The starting design is a 75-residue minibinder, modelled against a bacterial polymerase beta nucleotidyltransferase domain-containing protein.

Target sequence: MNRSNAYRSLIQSLVSKYDGRLKTVVLFGSQARHEARRDSDYDVFVVIDDLPREPLARQRDVRGTLLDILENLPGSISFVAKTPEEVKANLTPLLLDICVDGVCLYGDSFFGEYRRKALAALQQAGLQRRRLGGAWMWVFPQLPTREWELNWEGYYERRG

Starting binder: MSERVSLSIVVDGVEYTVDGELDPSAGEYNARIAIERLDTGERYEPLAGIPADRVPDSDEDALELFARDIAEALQ

The two are predicted to dock like this:
Amino acid sequence: MNRSNAYRSLIQSLVSKYDGRLKTVVLFGSQARHEARRDSDYDVFVVIDDLPREPLARQRDVRGTLLDILENLPGSISFVAKTPEEVKANLTPLLLDICVDGVCLYGDSFFGEYRRKALAALQQAGLQRRRLGGAWMWVFPQLPTREWELNWEGYYERRG
Amino acid sequence: MSERVSLSIVVDGVEYTVDGELDPSAGEYNARIAIERLDTGERYEPLAGIPADRVPDSDEDALELFARDIAEALQ
């Protein structure tokens, strides 16, 4: 199996279907961290304009272009698919993982902007990455004493 | 739409209380978690997220998924 050819084929298929709607494709999870077992899933984050809002329709839309490619991988592909507006709206713990661990396969300019913002927000918040069981999680070394928010612009404490 | 969920789990004979604030987002399942090991009082409050297609059918099952990983680390 040649993973480099599979990634190239994945990108070619996505570009063919979505063209200018495709903003970025990022490998994340255990494959991106080089922690994968032989049959581990491939976690792929995509940002695409104008995706269906209903989750099942969205998955069918994205996965429908990729059936031939899936047979070339030892594991299945798990997609997290968002629109640019959905990314901009929230900085989530999963997006923090993607920005820290992710390997950008397409759209470096788009992803690089969000990666920079996520890293700055993490530093401002003082969040640390900890391995808890089989998973990586984000922890405050000292818990905030007030309500707080983390977004793409940084870390903020709210009046209680 | 965040949801609050509470449950108890037992891992290797040790009971933990778990409270989660769960926030589904497009393609993600995100959580703010508070977990306490009852025999020692040791407590963690991590933030976690996983792809939505890996989440069990209920909020309780999703919280338990995160909590078991944390509890194994706390033993």

The binder meets the target with two strands, nearby loops and a helix. On one strand, its Glu28 and Asn30 engage target Lys82 and the stretch from Thr92 to Leu94. On the other, its Leu47 nestles among target Pro93, Leu127, Trp138 and Trp148, sharing a backbone hydrogen bond with Trp138. All structures and outcomes here are computed: a score for the predicted interface settles each comparison, with no assay involved.

Each mutant is made from the best design so far, called the parent, and compared with it.

## Position 25

Binder Ser25, in a loop, hydrogen-bonds to target Lys82. What does p.Ser25Lys do?

The mutant comes out ahead in the prediction and becomes the parent. Lys25 gives up that bond and rests against target Asn90, so its longer reach may be what helps.

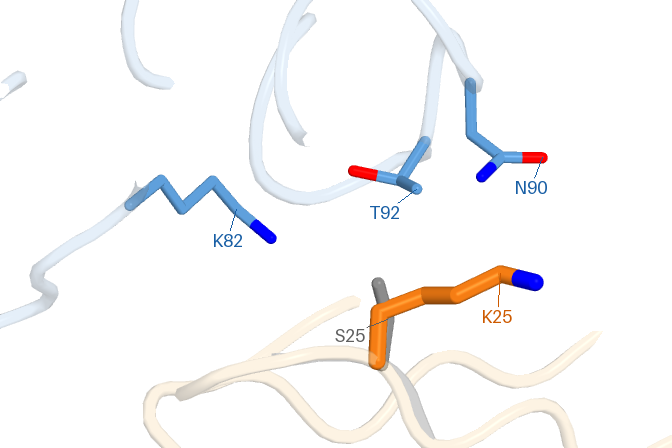
The p.Ser25Lys swap, old side chain gray and new orange, with target Lys82, Asn90 and Thr92 in blue. Here and below, any dashes link polar atoms that lie close in one sampled model; only those that persist from model to model count as bonds in the text.

## Positions 25, 32 and 45

Binder Lys25, Arg32 and Glu45 touch target Asn90, Trp148 and Leu143, respectively. What follows from p.Lys25His, p.Arg32Leu and p.Glu45Tyr together?

The result is far inferior by the score. The binder cannot be placed reliably, leaving no contacts to interpret and no single swap to blame.

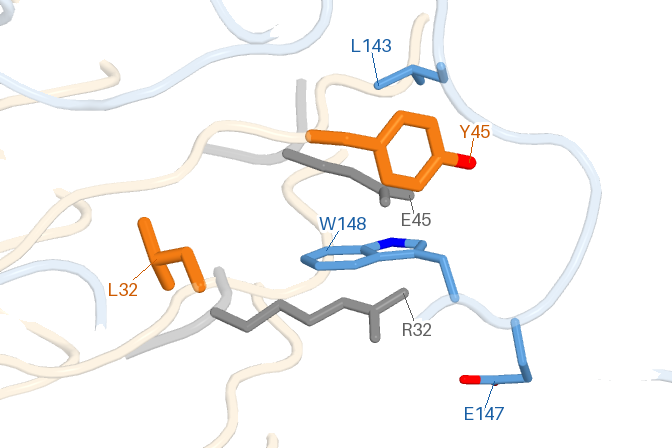
Swaps p.Glu45Tyr and p.Arg32Leu, overlaid on the parent's pose, with target Leu143, Glu147 and Trp148.

## Position 30

Binder Asn30 lies against target Thr92 and Pro93 and hydrogen-bonds to the Leu94 backbone. How does p.Asn30Asp fare?

It is predicted to be deleterious. Of those contacts, Asp30 keeps only Pro93, and some packing shifts elsewhere. Aspartate resembles asparagine in shape but lacks its hydrogen-bond donor, which probably explains the loss.

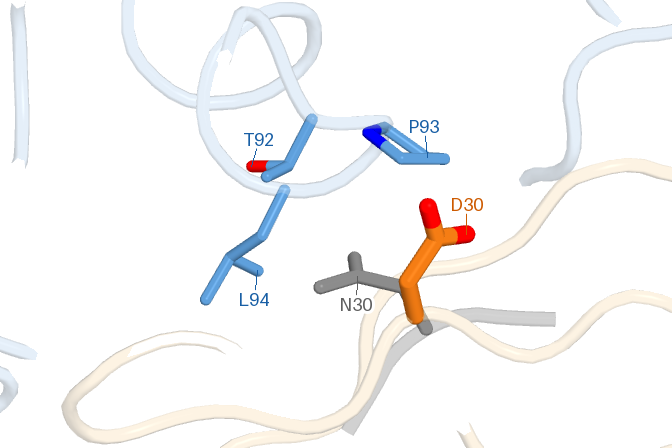
The p.Asn30Asp swap beside target Thr92, Pro93 and Leu94.

## Positions 28, 32 and 50

Binder Glu28 forms a salt bridge with target Lys82, hydrogen-bonds to Thr92 and touches Leu94. Binder Arg32 meets target Trp148, while binder Ile50 grazes target Leu94. What happens with p.Glu28Ile, p.Arg32Lys and p.Ile50Arg?

This mutant falls far behind in the prediction, with no dependable placement. Losing Glu28's polar bonds is a plausible cause, though the swaps cannot be separated.

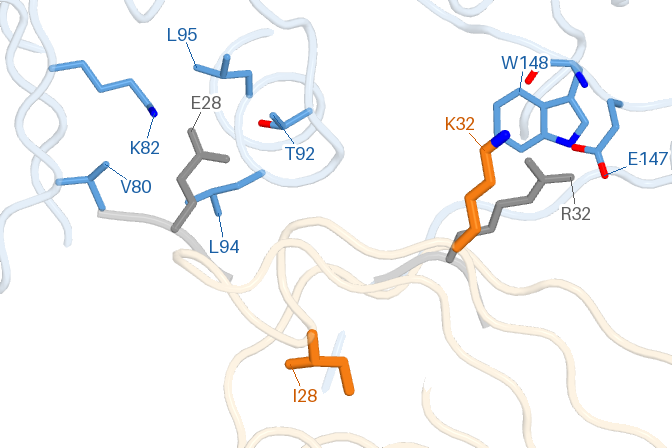
Swaps p.Glu28Ile and p.Arg32Lys, overlaid on the parent's pose, with target Lys82, Thr92 and Trp148.

## Position 51

Binder Pro51, on a strand, sits against target Phe28 and Val80. How does this nonpolar patch receive p.Pro51Tyr?

The swap is predicted to destabilize the complex greatly. Tyr51 reaches target Phe28, Asp43 and Leu94, but binder residues 25, 26 and 28 lose contacts with target Asn90 or Lys82. The bulky ring may lever that region away.

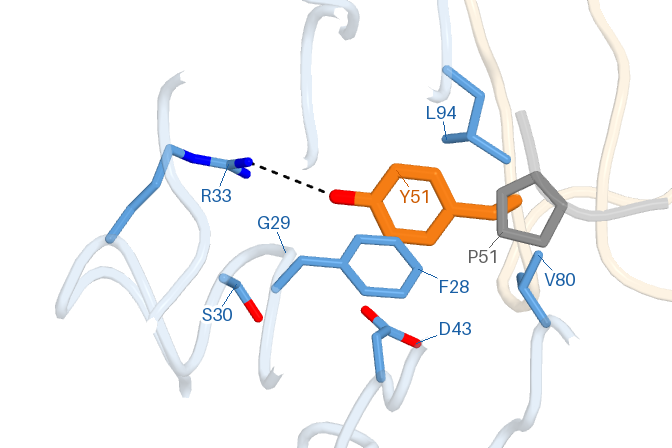
The p.Pro51Tyr swap among target Phe28, Asp43, Val80 and Leu94.

## Positions 31, 44 and 49

Binder Ala31 has no consistent partner, binder Tyr44 skims target Arg130 and Leu132, and binder Gly49 skims target Pro93, Leu94 and Asp97. What comes of p.Ala31Val, p.Tyr44Arg and p.Gly49Glu?

The mutant is inferior by the score. It adopts a different pose, in which none of the new residues holds steady contact. Perhaps these strand positions help set how the binder sits.

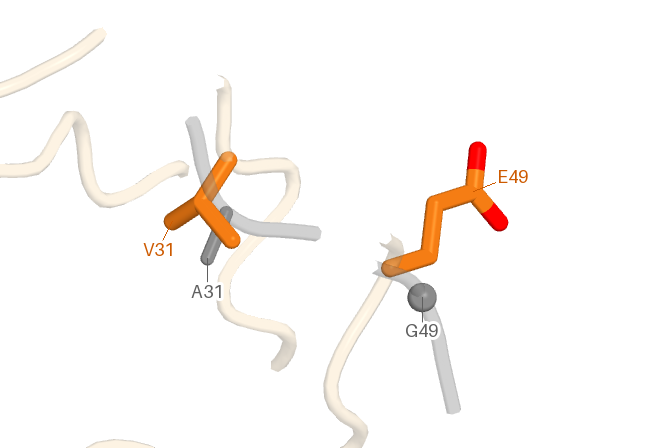
Swaps p.Gly49Glu and p.Ala31Val, with the parent overlaid on the new pose and no target residue near enough to draw.

## Position 54

From a loop, binder Arg54 forms salt bridges with target Asp41 and Asp43. What is the effect of p.Arg54His?

It comes out behind in the prediction. His54 only brushes those aspartates and target Ser78. Shorter and mostly uncharged, histidine is probably a poor partner for this acidic pair.

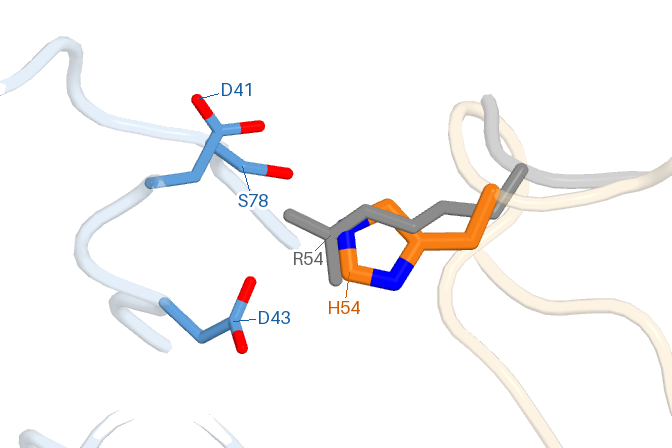
The p.Arg54His swap with target Asp41, Asp43 and Ser78.

## Position 25 again

Binder Lys25 leans on target Asn90. What does a ring do here, through p.Lys25Tyr?

The prediction marks it as deleterious. Tyr25 still meets Asn90, and binder Pro51 gains target Leu94, so the contacts do not explain the result. Lysine's charge or flexibility may matter.

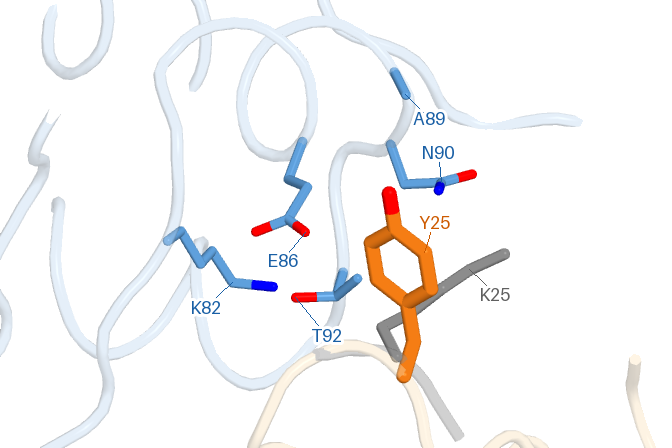
The p.Lys25Tyr swap near target Lys82, Glu86 and Asn90.

## Position 51 again

Return to binder Pro51, against target Phe28 and Val80. Where does p.Pro51Ser lead?

To a mutant far inferior by the score. Ser51 hydrogen-bonds to target Ser78 but leaves both nonpolar partners. The new bond seems a poor trade for proline's packing or rigidity.

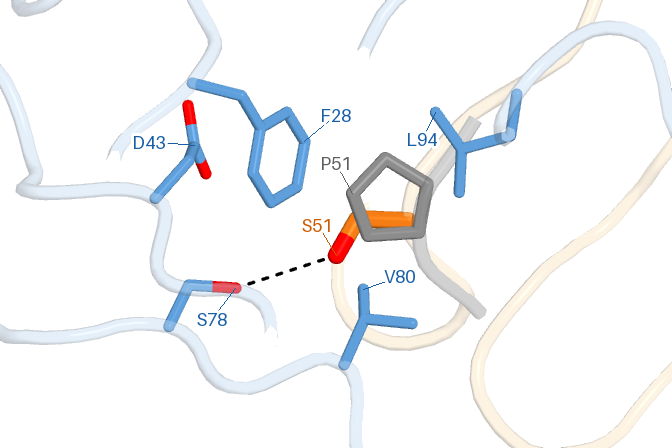
The p.Pro51Ser swap with target Phe28, Ser78 and Val80.

## Positions 44, 46 and 51

Binder Tyr44 grazes target Arg130 and Leu132, binder Pro46 contacts target Leu132 and Met137, and binder Pro51 covers target Phe28 and Val80. What about p.Tyr44Leu, p.Pro46Ala and p.Pro51Ala?

Together they are predicted to be neutral, and the parent stays. Ala46 keeps only Met137, and Ala51 makes just glancing contacts. However, Leu44 gains target Val139, and binder Glu45 trades target Leu143 for a backbone hydrogen bond with target Phe140. Gains may offset losses, or alanine may simply be tolerable at 51.

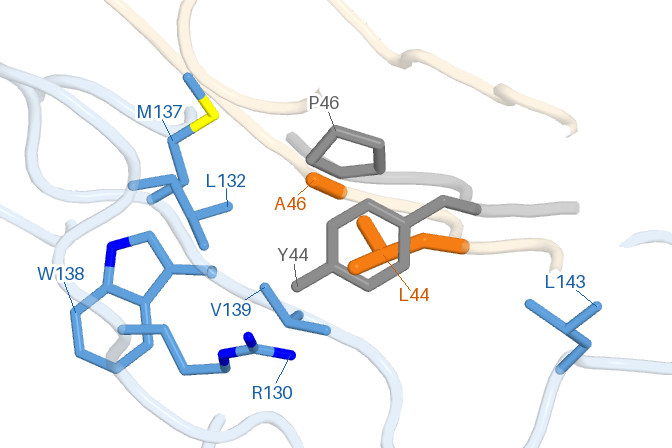
Swaps p.Pro46Ala and p.Tyr44Leu with target Leu132, Met137 and Val139.

## Positions 26, 28 and 48

Target Lys82 holds binder Ala26 by a backbone hydrogen bond and binder Glu28 by a salt bridge, while binder Ala48 touches target Met137. How do p.Ala26Gly, p.Glu28Lys and p.Ala48Gln turn out?

They are predicted to be strongly deleterious, and the binder's position becomes uncertain. Repulsion between the new Lys28 and target Lys82 is a reasonable suspect, although the other swaps may contribute.

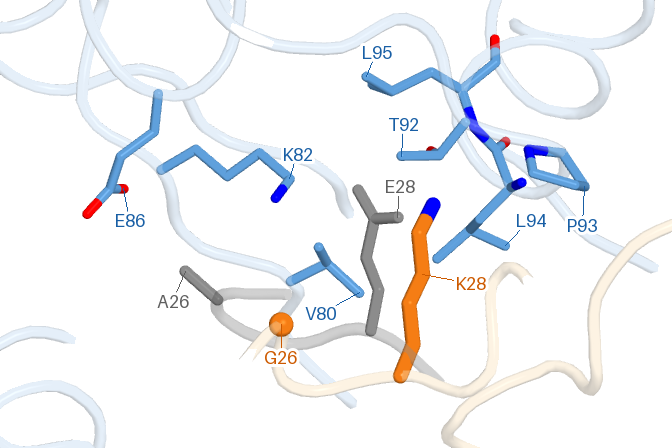
Swaps p.Glu28Lys and p.Ala26Gly, overlaid on the parent's pose, with target Lys82, Thr92 and Leu94.

## Positions 45, 51 and 69

Binder Glu45 and Asp69 touch target Leu143 and Gly133, respectively, and binder Pro51 meets target Phe28 and Val80. What do p.Glu45Val, p.Pro51Asp and p.Asp69Lys bring?

The mutant lands far behind in the prediction, without a trustworthy pose. A carboxylate at 51, facing nonpolar residues near target Asp43, could be costly, but that swap is not isolated.

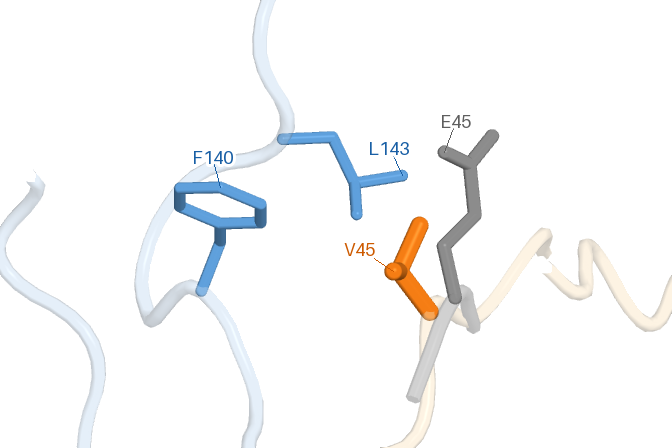
The p.Glu45Val swap, overlaid on the parent's pose, with target Phe140 and Leu143.

## Positions 26, 30 and 50

Binder Ala26 and Asn30 hydrogen-bond to target Lys82 and Leu94, respectively, and binder Ile50 brushes that leucine. What results from p.Ala26Lys, p.Asn30Pro and p.Ile50Phe?

The combination is predicted to destabilize the complex severely. Lys26 keeps the backbone bond and engages target Asn90, which binder Lys25 loses. Phe50 makes little contact, and Pro30 merely grazes target Pro93. Proline forfeits the Leu94 bond and may distort the strand, making it a likely contributor.

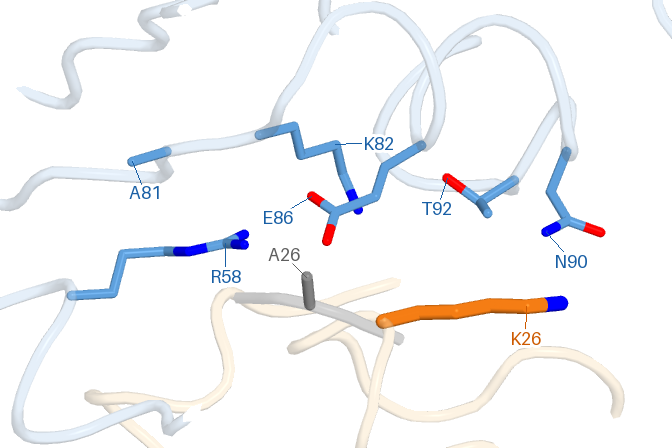
The p.Ala26Lys swap with target Lys82, Glu86 and Asn90.

## Position 53

Binder Asp53, in a loop, hydrogen-bonds to target Ser78. What does lengthening it with p.Asp53Glu do?

The score is about level, so the parent is retained. Glu53 keeps the bond and adds packing against Ser78, suggesting that either acid serves.

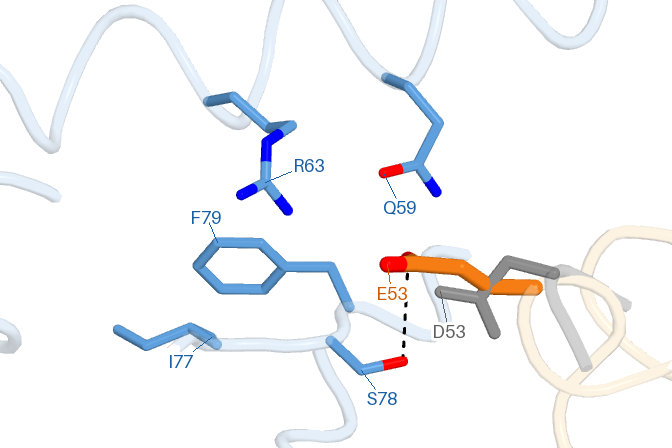
The p.Asp53Glu swap near target Gln59, Arg63 and Ser78.

## Position 48

Binder Ala48 lies on a strand against target Met137. How does p.Ala48Ile compare?

It is superior by the score and is carried forward. Ile48 keeps the same partner, while binder Pro51 and Arg54 gain packing against target Leu94 and Asp41, respectively. Isoleucine probably covers the methionine more fully, and its branched shape suits a strand.

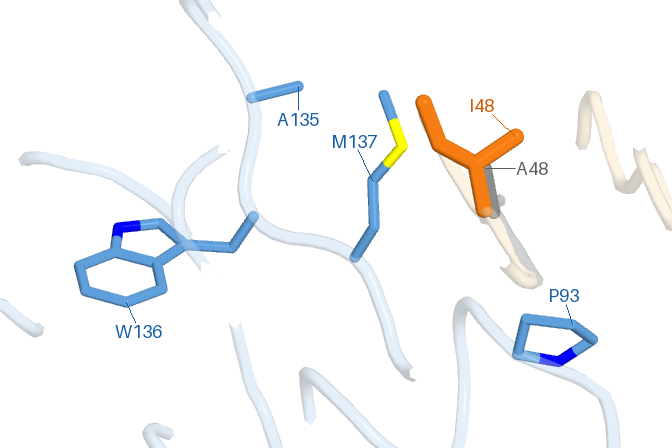
The p.Ala48Ile swap with target Pro93, Trp136 and Met137.

## Positions 26, 44 and 50

In this parent, binder Ala26 has its backbone bond to target Lys82, binder Tyr44 lacks a steady partner, and binder Ile50 skims target Leu94 and Ala135. What follows from p.Ala26Leu, p.Tyr44Phe and p.Ile50Val?

The set is predicted to be beneficial and gives the new parent. Leu26 keeps the bond and reaches target Pro55 and Arg58, while Phe44 settles against target Arg130, Leu132 and Val139. Val50 stays marginal, and binder Arg43 loses target Leu143. Added nonpolar packing likely helps, though no swap earns the credit alone.

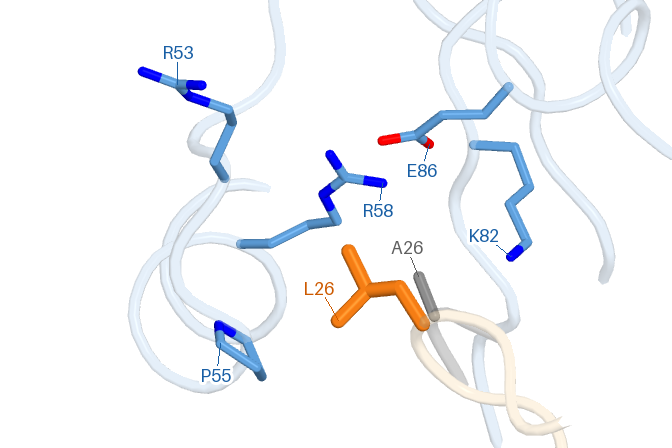
The p.Ala26Leu swap with target Pro55, Arg58 and Lys82.

## Position 69

Binder Asp69, on the helix, rests against target Gly133. What happens when p.Asp69Asn removes its charge?

The swap is predicted to be neutral and is not kept. Asn69 still meets Gly133, suggesting that the charge matters little. Target Met137 exchanges binder Phe66 for Phe44, and binder Ile70 loses target Leu132.

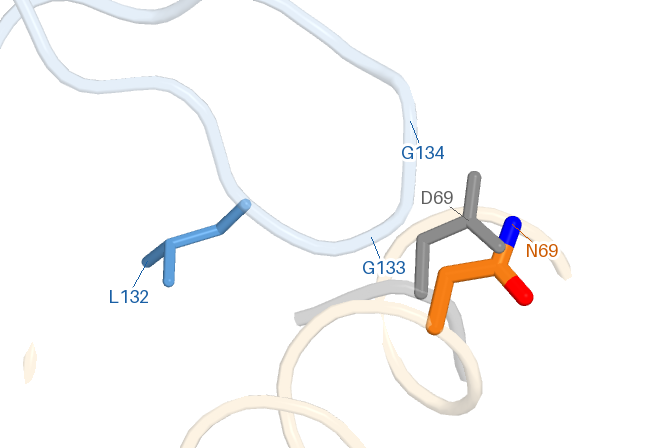
The p.Asp69Asn swap beside target Leu132, Gly133 and Gly134.

## Position 69 again

With binder Asp69 still against target Gly133, how does the nonpolar p.Asp69Leu fare?

It comes out roughly even in the prediction, and the parent stands. Leu69 keeps the contact, while binder Phe66 and Ile70 lose target Met137 and Leu132, respectively. This glycine loop apparently offers little for a side chain to grip.

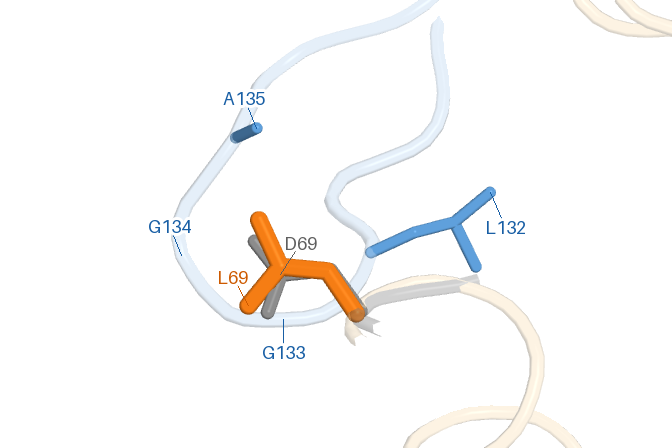
The p.Asp69Leu swap beside target Leu132, Gly133 and Ala135.

## What this target wants

The best design carries p.Ser25Lys, p.Ala26Leu, p.Tyr44Phe, p.Ala48Ile and p.Ile50Val. It is far superior to the start by the score, and its interface is predicted with confidence.

Final binder: MSERVSLSIVVDGVEYTVDGELDPKLGEYNARIAIERLDTGERFEPLIGVPADRVPDSDEDALELFARDIAEALQ

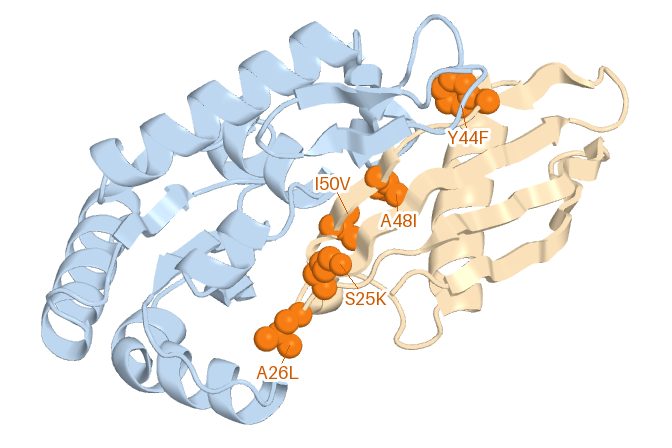
The whole final complex, target pale blue and binder pale orange, with side chains that differ from the start as orange spheres.

The predictions favor a nonpolar core on the binder. Leu47 sits by target Trp138 and Trp148, though no swap tests it, and binder Pro46, Ile48, Phe66 and Ile70 gather around target Met137, with isoleucine preferred to alanine at 48. Binder Leu26 and Phe44 extend the packing, and are favored as a set with Val50. A compact proline at 51 suits target Phe28 and Val80.

Around that core, they favor matched polar partners: binder Asn30 for the backbone of target Leu94, binder Arg54 for target Asp41 and Asp43, and binder Lys25 beside target Asn90. Binder Glu28 also appears important opposite target Lys82, though it changes only alongside other swaps. There is latitude at binder position 53, which takes either acid, and at 69, which takes aspartate, asparagine or leucine.

On the binder, the predictions argue against tyrosine or serine at 51, aspartate at 30, histidine at 54 and tyrosine in place of Lys25, and, less certainly, against proline at 30 or giving up the acid at 28.